Q: The target is an AbrB family transcriptional regulator from Peptococcaceae: MKATGVVRRIDDLGRVVIPKEIRRTLRINNADPLEVFVDGKGKVILKKYEPIQDLSKYAKEYAASLFESLGRKTFICDEENIIAAAGIPAKQSMNKDISDDIKSLIKRDEPTLERDKIVIEGGERFPYILVTPVKLNEHSVGAIIMIADEEMGGLEINLTKTAANFLAKQLH

The starting binder is a nanobody, numbered sequentially along its chain: EVQLVESGGGLVQAGGSLRLFCAASGFTVSDYNMAWLRQAPGKRREWVALIYSDGITYYADSVKDRFTISRDNAKNTVSLQMNSLKPEDTAIYFCARDGGFRYDLWGQGTQVTVSS

This is the structural model for those sequences.
């Protein structure tokens, strides 16, 4: 967690101003929905609300197309959960929490080829994975993840980058 | 104890048809996703078709509209109907049980050879 040095007062209606510099850095526009979280340590956390139904609708079609094109079992996730899968049973994958490894990889600028990683929290390690972030404006909103028993290469990277770009465009 | 045995491979002319069978023992095929994969000489094994436990099917783009995966629960078998065969379909075809994230049981394979 990064300190900004900014202090704001809450008013009698519960309002607090988010400074313009923070809104610009996080790409929060006027009227953008924010989700409010509380933690057990007395923090209030505001996160940009990402409508999971809209992403999930398109994600299922893209995961199926990638699986049919490349033969690689494919997940698509938002920042927290698996929201689509192809070649993988829904009961074993859908709405499962993504691992901390995946949460870190989603934030990368480019696709990453990784080995011996966990995709679903508490799940098994996979010999080879590809994680291709889905970027909306400079922020990751999710990722396309492929798993394999062999190393993946340029074809998987290029097709998942293309699919990630189209997915991001559908969120507008 | 648990095993998969493929059959029905052979030599066929281009444009012809062939039906492969996969007999399962030690488990019920309808409880699992079941798949066909193939390996051509000098190439890596590639996925061909998948049937989910609920009956939904997927096909690799290279075989879509030519191949049909199906399941016979009474005989505990999975089959692959291959139509409009091409020389590039020449491969050893494997039946596999899909444990969800990986294939956890494999047959020995059956050779399919498509002549020009």
């Amino acid at each position: 967690m990064k300190a900004t040095g900014v202090v704001r007062r809450i008013d009698d209606l519960g309002r607090v101003v988010i400074p313009k510099e923070i809104r610009r850095t996080l790409r929060i526009n006027n009227a953008d929905p924010l989700e409010v979280f509380v933690d057990g340590k007395g923090k209030v956390i505001l996160k940009k609300y990402e409508p999971i139904q809209d992403l999930s609708k398109y994600a299922k079609e893209y995961a199926a197309s990638l699986f049919e094109s490349l033969g690689r079992k494919t997940f698509i996730c938002d920042e927290e959960n698996i929201i689509a899968a192809a070649g993988i049973p829904a009961k074993q994958s859908m709405n499962k929490d993504i691992s901390d490894d995946i949460k870190s990889l989603i934030k990368r600028d480019e696709p990453t080829l990784e080995r011996d990683k966990i995709v679903i929290e508490g799940g098994e390690r996979f010999p080879y994975i590809l994680v291709t972030p889905v970027k909306l404006n400079e922020h990751s909103v999710g990722a396309i993840i492929m798993i394999a028993d062999e190393e993946m290469g340029g074809l998987e990277i290029n097709l998942t980058k293309t699919a990630a770009n189209f997915l991001a465009k559908q969120l507008h | 104890e648990v095993q998969l045995v493929e059959s029905g491979g052979g030599l066929v002319q281009a444009g012809g048809s062939l039906r492969l069978f996969c007999a399962a023992s030690g488990f019920t095929v309808s409880d699992y996703n079941m798949a066909w994969l193939r390996q051509a000489p000098g190439k890596r094994r590639e996925w061909v078709a998948l049937i989910y436990s609920d009956g939904i099917t997927y096909y690799a783009d290279s075989v879509k509209d030519r191949f049909t995966i199906s399941r016979d629960n009474a005989k505990n078998t999975v089959s692959l109907q291959m139509n409009s065969l091409k020389p590039e379909d020449t491969a050893i075809y494997f039946c596999a049980r899909d444990g969800g994230f990986r294939y956890d049981l494999w047959g020995q394979g059956t050779q399919v050879t498509v002549s020009s």

A: Every structure and binding outcome here is a computed prediction, not an experimental measurement.

Q: Does G100D, in the binder's CDR3, leave the target bound more firmly than the starting design does?

A: No, less firmly by prediction, so the starting design remains the parent. Binder Gly100 makes a backbone hydrogen bond to target Lys73, whereas the mutant cannot be placed reliably on the target. The loop may need glycine's small size or flexibility here.

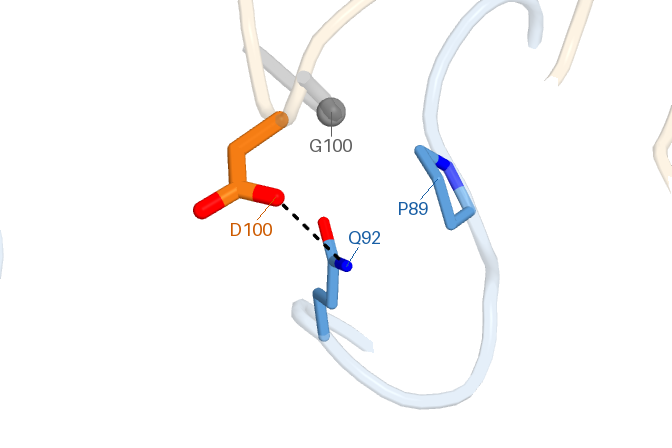
G100D near target Pro89 and Gln92, with the old residue in gray, the new in orange and target residues in blue. Each close-up shows one of several predicted models, with close polar atoms joined by dashes; a bond that most other predictions lack is treated as absent in the text.

Q: Does G99H, next door, raise, lower or preserve binding?

A: It raises predicted binding, and this mutant becomes the parent. Binder Gly99 only grazes target Gln92, while His99 makes a backbone hydrogen bond with it, which may help seat CDR3.

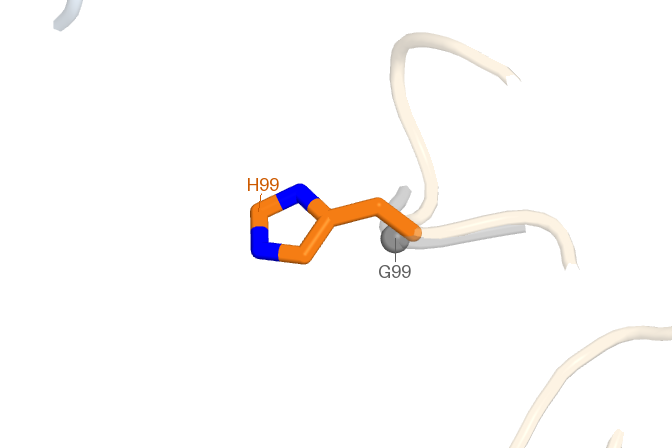
G99H, with no target residue near enough to be drawn.

Q: What does Y52L, in CDR2, do to the strength of the complex?

A: It greatly strengthens the modelled complex and is carried forward. Binder Tyr52 hydrogen-bonds to the backbone of target Gly87 and Ile88; Leu52 gives up those bonds and rests against Gly87 and Pro89 in the same loop. Binder Asn33 now meets target Pro89, binder Tyr58 reaches target Gly87, and binder Tyr59 gains a backbone hydrogen bond to target Glu68. An unfavorable approach of binder Arg44 to target Arg72 disappears, though so does the His99 bond. The gain may reflect this wider resettling as well as leucine's nonpolar fit.

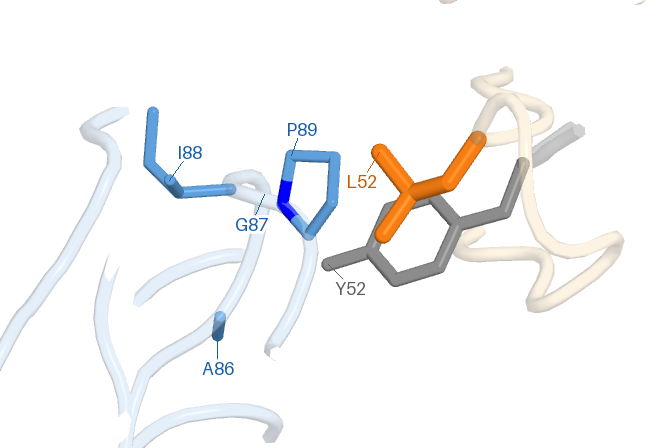
Y52L beside target Ala86, Gly87, Ile88 and Pro89.

Q: Which label suits L52I: beneficial, detrimental or neutral?

A: Detrimental in the prediction, so the parent keeps Leu52. Both isomers touch target Gly87 and Pro89, and the contacts do not explain the difference.

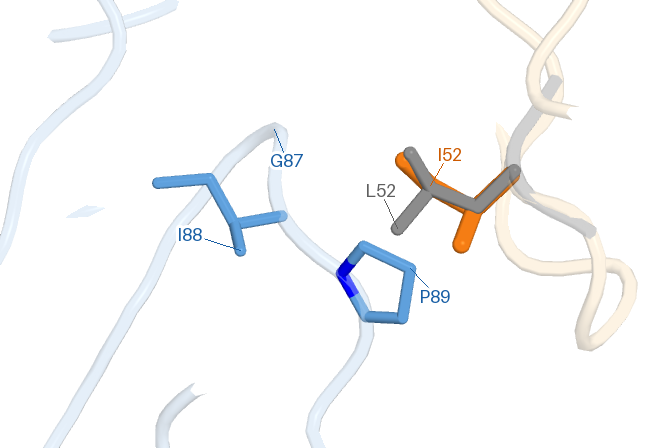
L52I beside target Gly87, Ile88 and Pro89.

Q: Does the CDR2 mutant L50F retain, exceed or fall short of the parent's binding?

A: It is predicted to fall short, and Leu50 stays. Binder Leu50 lies against target Phe67 and Gly87. Phe50 keeps both and reaches target Lys73, but binder Tyr58 loses contact with target Gly87, and binder Lys64 fits less closely against target Glu68. The larger ring may disturb the surrounding fit.

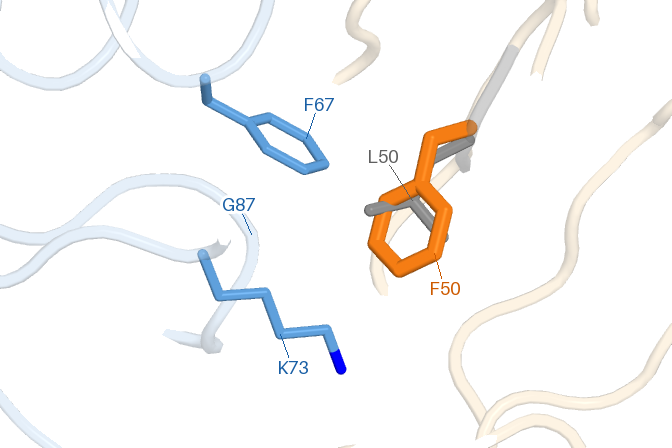
L50F among target Phe67, Lys73 and Gly87.

Q: Is the target held more firmly with D98E in CDR3?

A: No, about as firmly in the model, so the parent is unchanged. Either acid forms a salt bridge with target Lys73, suggesting that charge matters more than length. Binder Leu52 gains contact with target Ile88, while binder Gly100 loses its bond to Lys73.

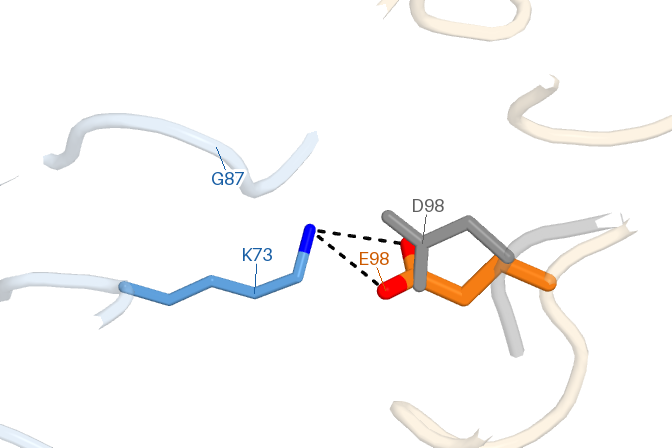
D98E with target Lys73 and Gly87.

Q: Do L52Y and Y58W together, both in CDR2, raise, lower or preserve binding?

A: They raise computed binding, giving a new parent. Binder Tyr52 recovers its bonds to the backbone of target Gly87 and Ile88, and binder His99 its bond to target Gln92. Like the tyrosine it replaces, binder Trp58 covers target Ala64, Phe67, Glu68 and Ala86, though it misses Gly87. The binder's recently gained Asn33 contact and Tyr59 bond fade.

This mutant differs from the earlier G99H parent only by Y58W, so tryptophan appears to help when binder position 52 is tyrosine, perhaps by laying a broader ring on the target helix.

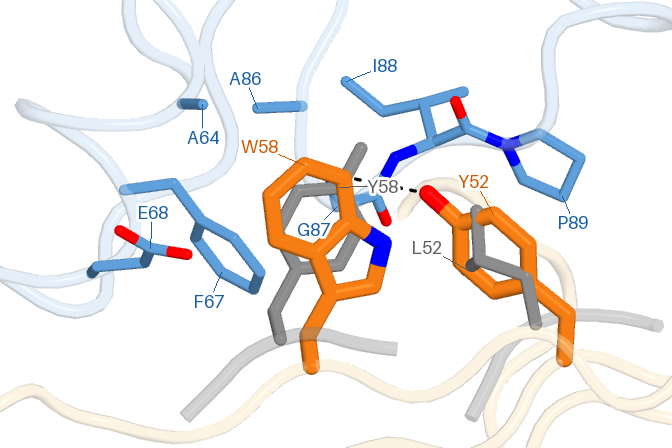
L52Y and Y58W with target Ala64, Phe67, Glu68, Ala86, Gly87, Ile88 and Pro89.

Q: How does F101Y, in CDR3, affect the strength of the complex?

A: Nothing notable is predicted, and Phe101 stays. That binder ring sits in a largely hydrophobic patch formed by target Phe75, Ile88, Gln92, Ile120, Glu124, Phe126 and Ile147. Tyrosine fits much the same way, trading packing against Gln92 for a hydrogen bond to its backbone, apparently an even exchange.

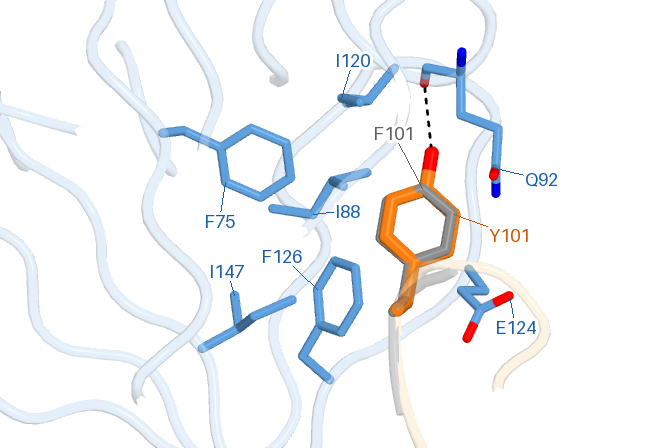
F101Y among target Phe75, Ile88, Gln92, Ile120, Glu124, Phe126 and Ile147.

Q: Is Y52F beneficial, detrimental or neutral?

A: Neutral by prediction, and the parent keeps Tyr52. Without the hydroxyl, the bonds to the target backbone vanish, but the ring still lies against target Gly87, Ile88 and Pro89. Those bonds therefore seem to add little, perhaps because they merely replace bonds to water.

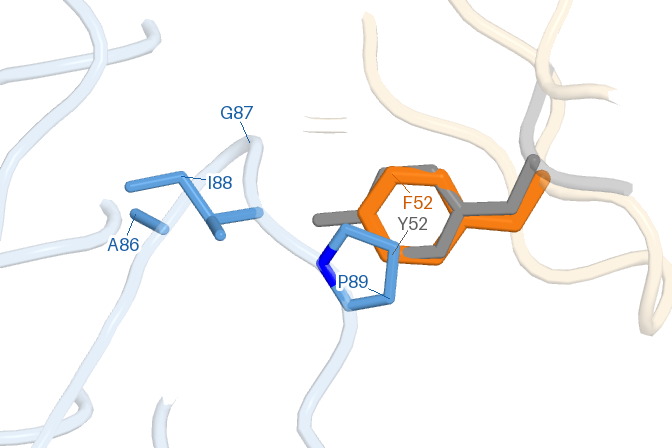
Y52F beside target Ala86, Gly87, Ile88 and Pro89.

Q: With N33E in CDR1 plus Y52T, does the mutant retain, exceed or fall short of the parent's binding?

A: It falls far short in the model and is dropped. Binder Glu33 sits closer to target Pro89 than Asn33 does, but the small Thr52 loses tyrosine's steady hold on that loop. In CDR3, His99 and Gly100 lose their hydrogen bonds, and Phe101 parts from target Phe75. Losing bulk at binder position 52 is a plausible cause, but neither substitution is tested alone.

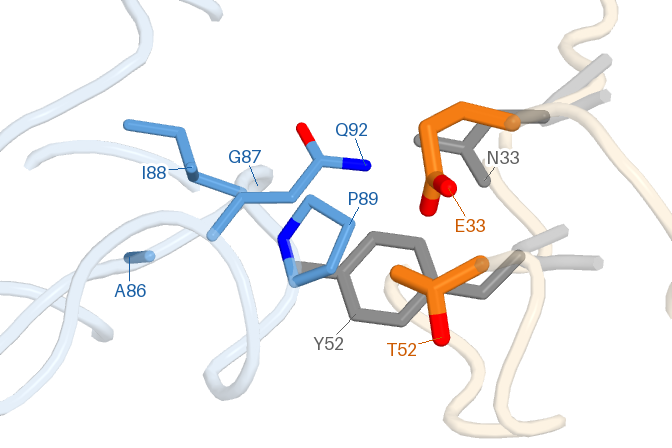
N33E and Y52T with target Ala86, Gly87, Ile88, Pro89 and Gln92.

Q: Does the CDR2 pair L50V and Y59V leave the target more firmly bound?

A: No, much less firmly by prediction, so neither is kept. Binder Val50 retains leucine's contact with target Phe67 but no longer reaches Gly87. Binder residue 59 only skims target Glu68 either way. The salt bridge from binder Lys64 to Glu68 is lost, as is the His99 bond. The blame cannot be assigned to either substitution alone.

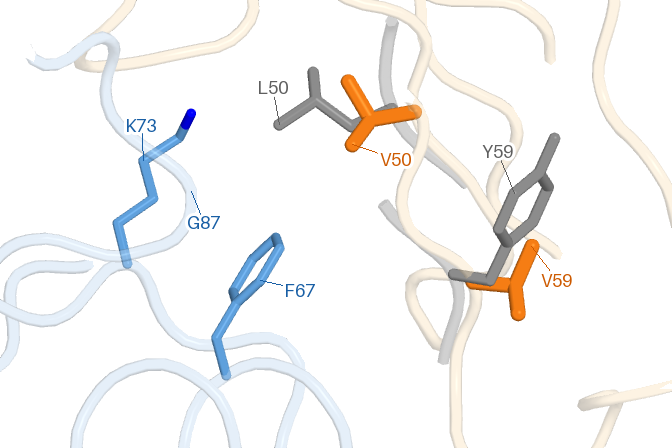
L50V and Y59V with target Phe67, Lys73 and Gly87.

Q: Does W58K raise, lower or preserve binding?

A: It sharply lowers predicted binding, and Trp58 stays. Where tryptophan covers target Ala64, Phe67, Glu68 and Ala86, lysine merely brushes Phe67 and Glu68, forming no salt bridge. Binder Leu50 and Tyr52 also lose packing against target Gly87, and Tyr52 its bond to target Ile88. A slender, charged chain seems a poor replacement for a broad aromatic face.

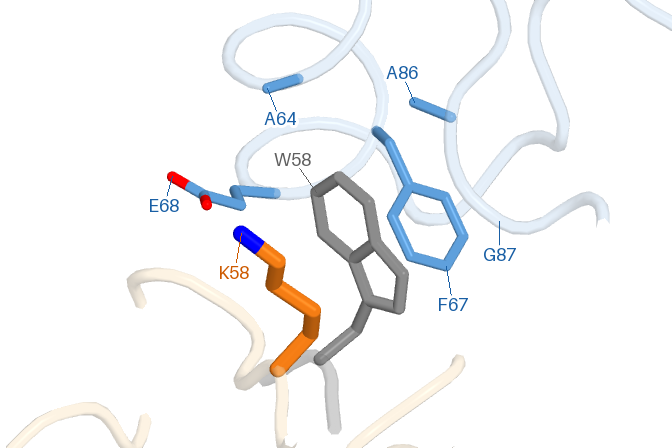
W58K with target Ala64, Phe67, Glu68, Ala86 and Gly87.

Q: What do Y52F and H99A together do to the complex?

A: They weaken it in the model, so the parent stands. Binder Phe52 again keeps the loop packing without the hydrogen bonds. Binder Ala99 loses histidine's link to target Gln92, and binder Phe101 slips away from target Gln92 and Ile120. Since Y52F alone is neutral, H99A is the likely cause, consistent with histidine's earlier advantage over glycine.

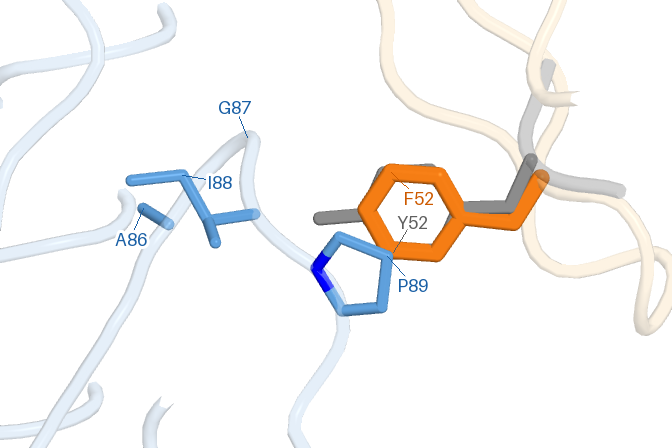
The Y52F substitution beside target Ala86, Gly87, Ile88 and Pro89.

Q: Would you label F101L beneficial, detrimental or neutral?

A: Detrimental as computed, and Phe101 stays. Leucine still touches target Glu124 and Phe126 but loses Phe75, Ile88, Gln92, Ile120 and Ile147, and the binder's His99 bond goes too. Given that tyrosine is tolerated, this patch seems to need the size and shape of an aromatic ring.

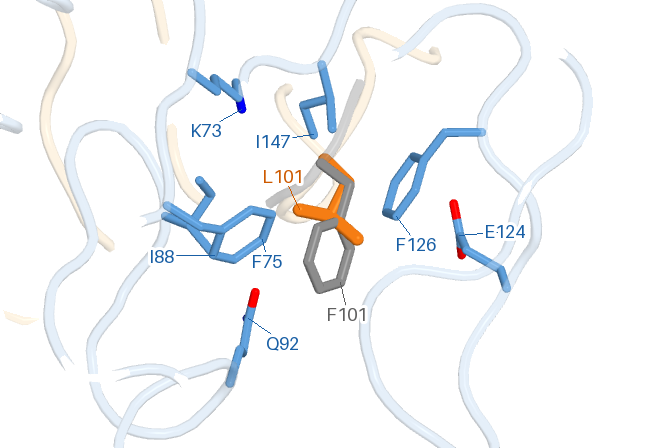
F101L among target Lys73, Phe75, Ile88, Gln92, Glu124, Phe126 and Ile147.

Q: Does the D98P mutant retain, exceed or fall short of the parent's binding?

A: It is predicted to fall far short and is not kept. Proline cannot make binder Asp98's salt bridge with target Lys73, and no reliable bound arrangement emerges. The missing charge, a more constrained CDR3 backbone, or both could be responsible.

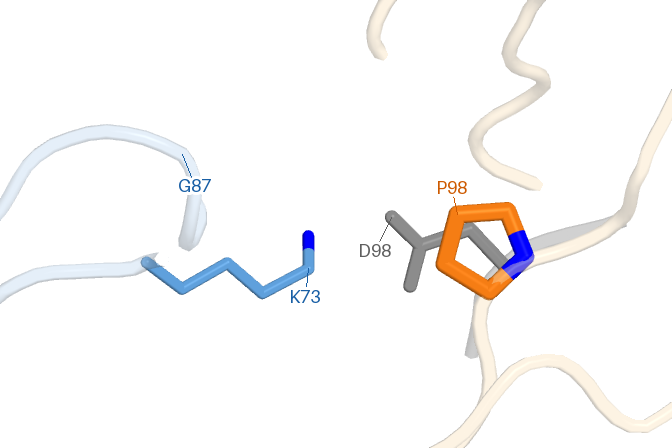
D98P overlaid on the parent's pose, with target Lys73 and Gly87.

Q: Which design is best overall?

A: The one carrying Y58W and G99H, with Tyr52 restored. Its interface is confidently modelled, and it is predicted to bind far better than the start.

Its sequence is: EVQLVESGGGLVQAGGSLRLFCAASGFTVSDYNMAWLRQAPGKRREWVALIYSDGITWYADSVKDRFTISRDNAKNTVSLQMNSLKPEDTAIYFCARDHGFRYDLWGQGTQVTVSS

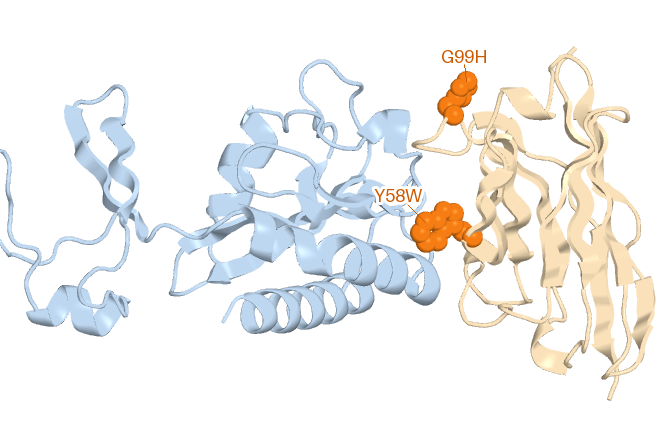
The whole final complex, with the target pale blue, the binder pale orange and side chains that differ from the start as orange spheres.

Q: What does this target want from a binder?

A: The predictions favor aromatic anchors: tryptophan at binder position 58 against the target helix around Phe67, and phenylalanine or tyrosine at 101 in the patch around target Phe75 and Phe126. In CDR3 they also favor an acid at 98 for target Lys73, histidine at 99 and glycine at 100.

In CDR2, they prefer leucine at 50 and nonpolar bulk at 52 against target Gly87 and Pro89. Leucine does best at 52 alongside binder Tyr58, while tyrosine and phenylalanine do about equally well alongside Trp58, where leucine is untested. Binder Arg44, Lys64 and Arg102 form salt bridges with target Glu150, Glu68 and Glu124 respectively, though no mutant varies them.

The predictions disfavor lysine at binder position 58, proline at 98, aspartate at 100, leucine at 101, phenylalanine at 50 and isoleucine in place of Leu52. Small side chains at 50 and 52 are also suspect, though that evidence comes only from paired substitutions.